Engineer: The target is a cyclic nucleotide-binding domain-containing protein: MDLLEIFSDSEDLVDFPAGSVIITEGQEGDLMYVVMDGEAVISLKEKELATAGPGEIIGEMALINSEIRSATVTARTDCTLAQIDQKSFESLLRYVPDFSMHVMNVLANRLQTAYDLIE

The starting minibinder is: SLRETLEFLRRAADAFEEGRPEIVELLERRDGGSERAQEKRRRRLRSINENLRFLKKLIRDYERVIRELERRAAQ

Predicted structure:
């Protein structure tokens, strides 16, 4: 499963310079992104939780659950991202099996993490 | 929330189920196009079935974890 290959010729690439904020926690959002190049940091209440590099997704929960951003994402390096709106997200889920499996694996990992915290 | 994700997963499963019969019908036609077109349809149907299998398991896992969390919150 290689999102870099899927989005390598995407027309919806955007650049974020190092230090810029891609997603702000608590704000409404209707886009998710695939990191095509660079590294981004996911944080909540100024605490770093994770990083995202090439081939990884950010901001997907706003399209899955609600439109409210659950974390802040900041470009650690210069980043190139593929943008995915709600219509494209739903289309990719239906018609691109590798994308849908990737999203489902992300959700499975999130569930495992939630379960591990209660044990 | 986990419940909102569960509802998303249920909607996704419904969508895959709704799209599946059209592909099956096209595969059952004797004049359904070239062999290349039919092989494309078979690959897509296999992918849909694999996604549904994984999705249904994930839904059960979400239901189980949510039930456990609610049980602990009631104690």
């Amino acid at each position: 499963m290689d999102l870099l290959e899927i989005f390598s010729d995407s027309e919806d690439l955007v650049d974020f310079p190092a230090g810029s904020v891609i997603i702000t926690e608590g704000q409404e959002g209707d886009l998710m992104y695939v990191v095509m190049d660079g590294e981004a940091v996911i944080s909540l209440k100024e605490k770093e939780l994770a990083t995202a590099g090439p081939g990884e997704i950010i901001g997907e929960m706003a399209l899955i659950n609600s439109e409210i951003r659950s974390a802040t994402v900041t470009a650690r390096t210069d980043c190139t991202l593929a943008q995915i709106d709600q219509k494209s997200f739903e289309s990719l889920l239906r018609y691109v099996p590798d994308f849908s499996m990737h999203v489902m694996n992300v959700l499975a990992n999130r569930l495992q993490t939630a379960y591990d915290l209660i044990e | 929330s986990l419940r909102e994700t569960l509802e998303f997963l249920r909607r996704a499963a419904d969508a895959f189920e709704e799209g599946r019969p059209e592909i099956v019908e096209l595969l059952e036609r004797r004049d359904g196009g070239s062999e290349r077109a039919q092989e494309k349809r078979r690959r897509r149907l296999r992918s849909i079935n694999e996604n549904l299998r994984f999705l249904k398991k994930l839904i059960r896992d979400y239901e189980r974890v949510i039930r456990e969390l609610e049980r602990r919150a009631a104690q």

Where do they meet?

Analyst: Two binder helices cover a largely helical, hydrophobic site. The first lies against target I64, N65, F89, L93 and L107, and the second runs from target P97 past M104 to I118. All structures and binding effects here are computed, not measured.

Engineer: The best design so far is our reference at each step. Estimate whether the binder substitution R64P improves, impairs, or maintains binding.

Analyst: It likely impairs it. R64 has no steady target contact, yet with proline the complex cannot be placed confidently. Proline probably disrupts the second helix.

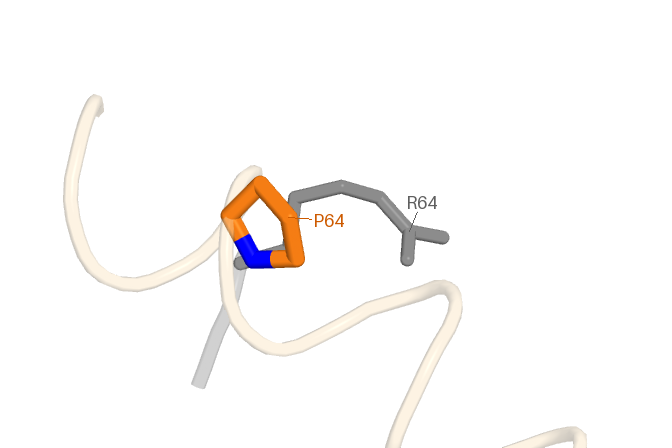
R64P, with the old side chain gray and the new orange; target residues, blue in other close-ups, are too distant to draw. Throughout, dashed lines are the polar contacts of just the one model drawn; the text goes by what most predictions agree on, which may be fewer bonds.

Engineer: So if I introduce L55N, does binding go down?

Analyst: No, predicted binding rises sharply, making this the reference. Both side chains rest on target M104 from the second helix. Elsewhere, binder A15, F16 and I23 gain target R94, P97 and Y95 respectively, while binder S47 leaves P97 and N51 loses its hydrogen bond to target S100. The polar side chain may let the helices settle differently.

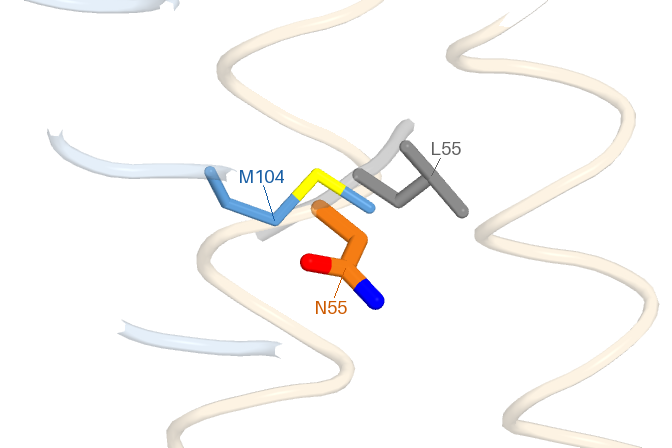
L55N beside target M104.

Engineer: Should I expect N51S to leave binding intact, or change it?

Analyst: Expect a change for the worse. In the second helix, N51 hydrogen-bonds to target P97's backbone and packs against M101. Serine only grazes both, apparently too short.

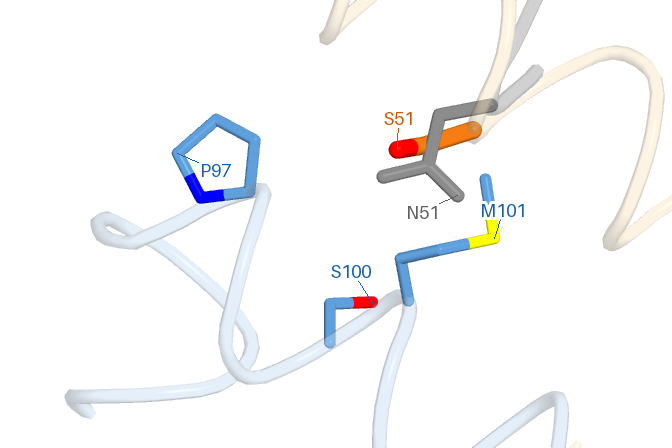
N51S with target P97, S100 and M101.

Engineer: Estimate what R72W does to binding.

Analyst: It likely maintains it, and the reference stays. Near the second helix's end, arginine leans on target I118, while tryptophan finds no steady partner. That contact seems dispensable.

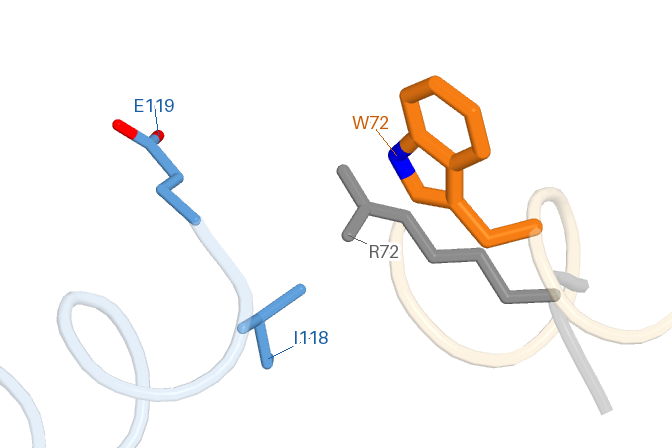
R72W with target I118 and E119.

Engineer: If I introduce F16L, does binding go down?

Analyst: Yes, predicted binding drops steeply. The first-helix ring rests on target P97, whereas leucine makes no lasting contact, and binder I23 also loses target Y95 and P97. The ring's reach may secure this edge.

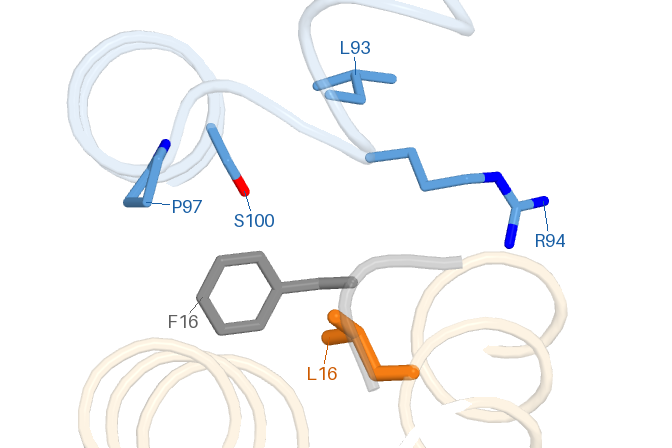
F16L with target L93, R94, P97 and S100.

Engineer: Should E4K leave binding intact, or change it?

Analyst: The predicted change is for the better, so K4 joins N55 in the reference. Either side chain touches target N65 from the first helix, and binder F16 gains target S100. A positive charge may better suit nearby target E67, though no salt bridge appears.

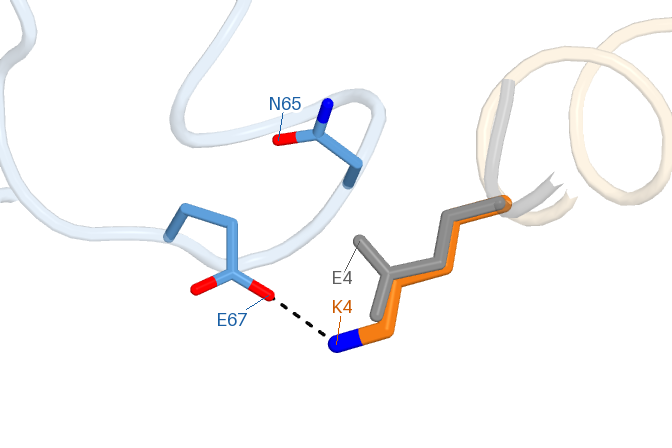
E4K with target N65 and E67.

Engineer: Estimate whether N51S improves, impairs, or maintains binding in this reference.

Analyst: It likely impairs it, now severely. Serine again loses the hydrogen bond to target P97, and binder A15, F16 and I23 lose contacts with target R94, P97 and Y95. Asparagine may hold that whole patch in place.

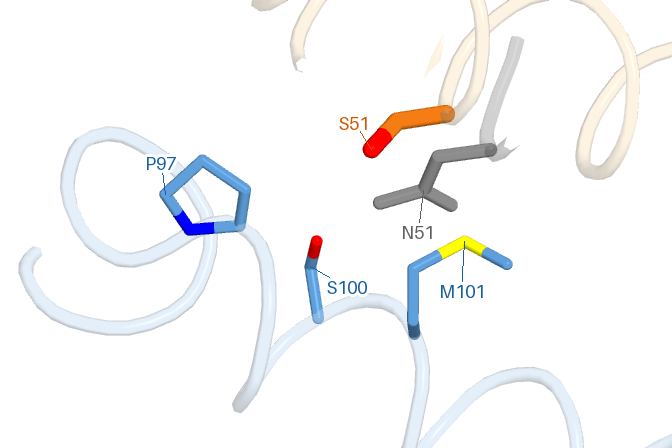
N51S near target P97, S100 and M101.

Engineer: So with L69F, does binding go down?

Analyst: No, it is predicted to hold steady, and the reference keeps leucine. Both residues meet target I118 from the second helix, so the ring seems to add little.

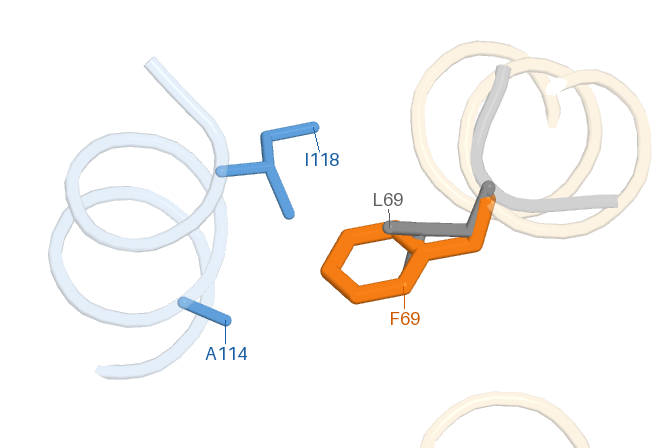
L69F with target A114 and I118.

Engineer: Should I expect F54I to preserve binding, or change it?

Analyst: Expect it to get far worse. F54, midway along the second helix, spans target M101, M104 and N105. Isoleucine yields no reliable bound arrangement, perhaps because it cannot replace the broad aromatic face.

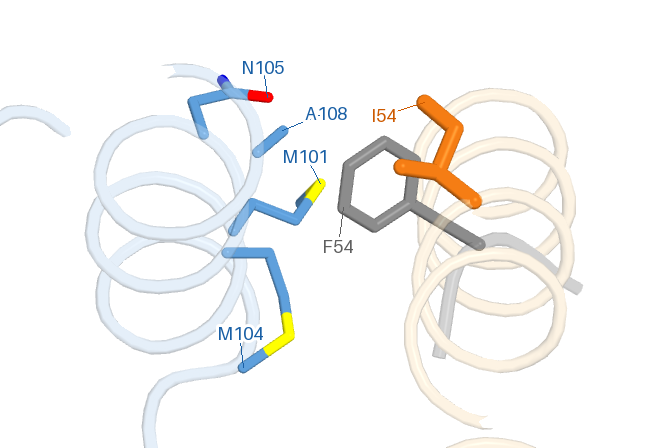
F54I with target M101, M104, N105 and A108.

Engineer: Estimate the effect of F54T.

Analyst: It likely impairs binding greatly. Threonine retains target M101 and M104 but misses N105, and binder L9 loses M104. A small polar group probably covers the methionines poorly.

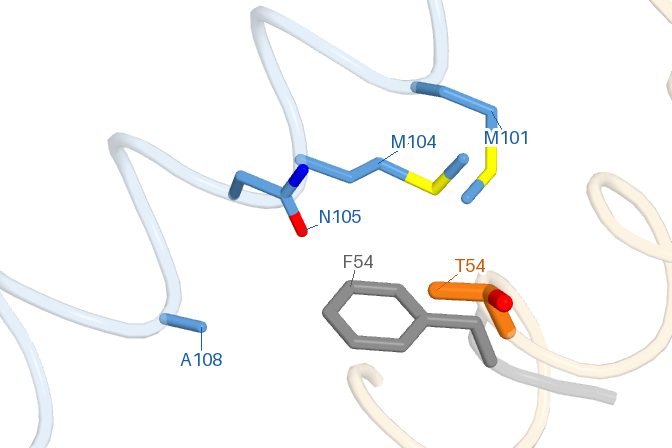
F54T with target M101, M104, N105 and A108.

Engineer: If I introduce L58M, does binding fall?

Analyst: Yes, sharply, in the prediction. L58 fits against target M104 and A108 from the second helix, while methionine leaves the binder's placement uncertain. Both are hydrophobic, which suggests shape matters.

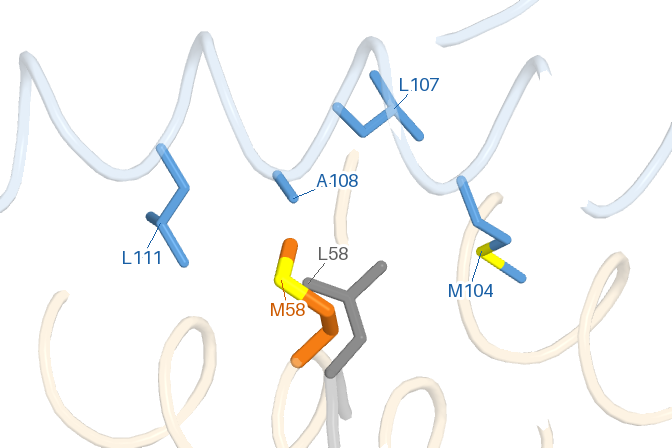
L58M with target M104, L107, A108 and L111.

Engineer: Would F8V leave binding intact, or change it?

Analyst: Modelled binding gets much worse. From the first helix, F8 fills a pocket of target I64, F89, L93, V103 and L107. Valine reaches only I64, presumably leaving a cavity.

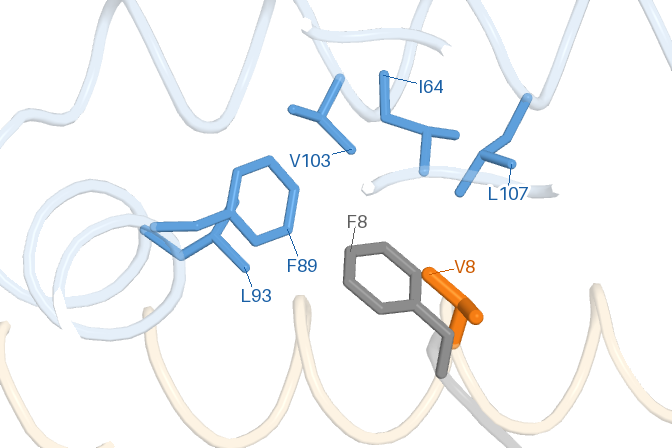
F8V with target I64, F89, L93, V103 and L107.

Engineer: Estimate whether F54V improves, impairs, or maintains binding.

Analyst: It likely impairs it. Valine keeps target M101 and M104 but loses N105, and binder contacts around target R94 to P97 rearrange. The contacts don't explain why it costs less than isoleucine or threonine.

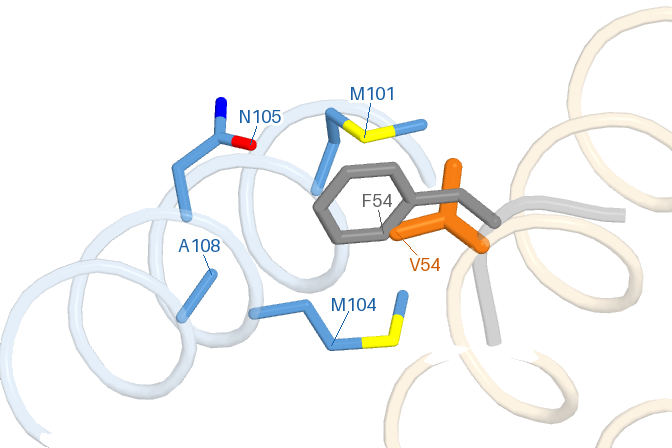
F54V with target M101, M104, N105 and A108.

Engineer: So if I introduce L58W, does binding go down?

Analyst: Yes, a large drop is predicted. Leucine's fit against target M104 and A108 gives way to a complex with no dependable geometry. As with methionine, the shape probably doesn't suit the space.

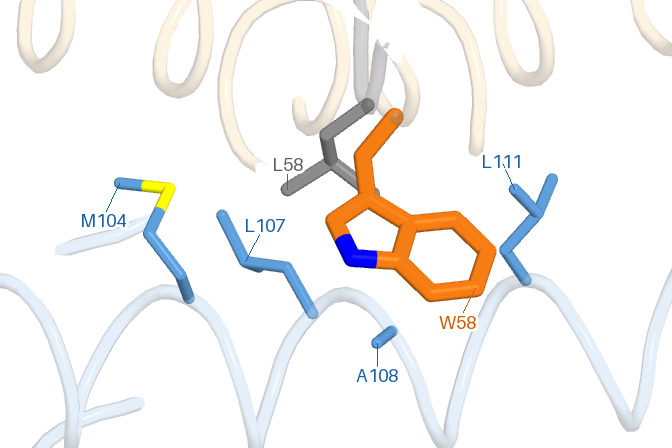
L58W with target M104, L107, A108 and L111.

Engineer: Should I expect F54W to leave binding intact, or change it?

Analyst: Expect a large change for the worse. Tryptophan keeps target M101, reaches A108 and hydrogen-bonds to N105, but gives up M104. Since smaller residues also lose, phenylalanine's particular fit seems important.

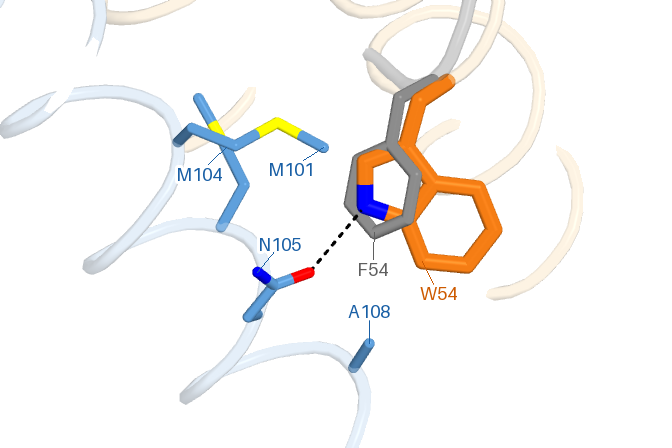
F54W with target M101, M104, N105 and A108.

Engineer: Estimate how F8I affects binding.

Analyst: It likely impairs it severely. Isoleucine touches target I64 and N65, abandoning the rest of the ring's pocket. A new salt bridge from binder R11 to target E90 apparently cannot compensate.

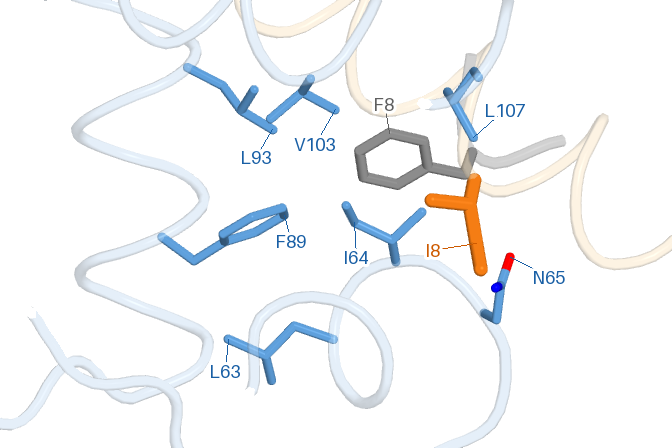
F8I with target L63, I64, N65, F89, L93, V103 and L107.

Engineer: With A12N, does binding go down?

Analyst: No, predicted binding goes up, and this becomes the reference. First-helix alanine brushes target L93 and M104, and asparagine adds only a light touch on S100. The benefit may be indirect: binder R44 hydrogen-bonds to target R94's backbone, and binder S47 and N51 regain target P97 and S100. Meanwhile, binder F8, L9 and A15 lose target V103, M104 and R94 respectively.

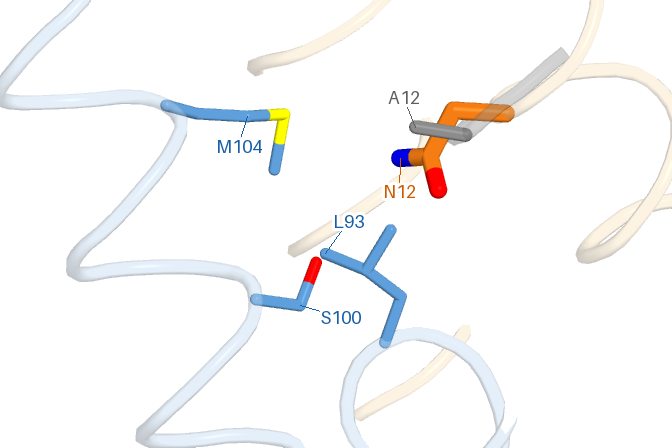
A12N with target L93, S100 and M104.

Engineer: Should R64P leave this reference's binding intact, or change it?

Analyst: The predicted change is for the worse. Arginine skims target Y115, while proline has no stable contact. Binder V65 shifts from Y115 to target I118, and binder E18 loses its salt bridge to target R94. Helix distortion is again plausible.

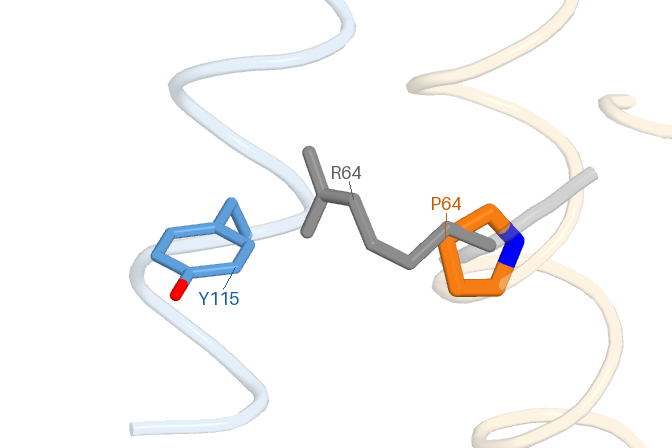
R64P near target Y115.

Engineer: Which design comes out best?

Analyst: The one carrying L55N, E4K and A12N, with a confidently modelled interface and far better predicted binding than the start: SLRKTLEFLRRNADAFEEGRPEIVELLERRDGGSERAQEKRRRRLRSINENLRFNKKLIRDYERVIRELERRAAQ

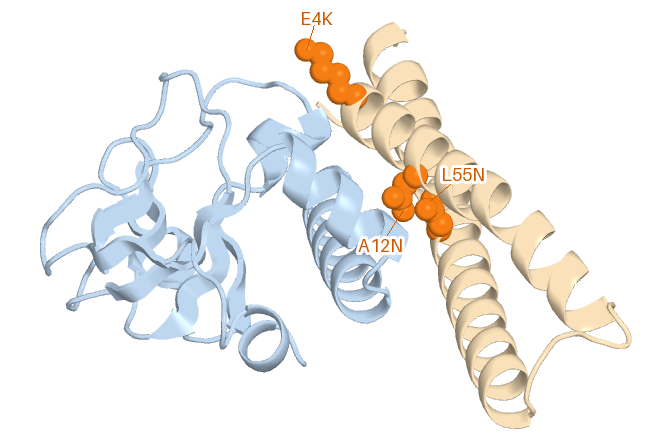
The final complex, with the target pale blue, the binder pale orange and the E4K, A12N and L55N side chains as orange spheres.

Engineer: What does this target want from a binder?

Analyst: The predictions favor a closely fitted hydrophobic core: binder F8 in the pocket of target I64, F89, L93 and L107, binder F54 across target M101, M104 and N105, and binder L58 against target M104 and A108. Beside that core, they prefer phenylalanine to leucine at binder position 16, and asparagine to serine at 51, where it can hydrogen-bond to target P97 or S100.

They also favor binder K4 near target N65 and E67, and asparagines at binder positions 12 and 55, whose benefits seem to arise through contacts elsewhere. Binder positions 69 and 72, near target I118, tolerate the aromatics tried without gaining from them.

The predictions argue against shrinking binder F8, replacing F54 or L58 on hydrophobicity alone, and putting proline in the second helix, even where the side chain hardly meets the target.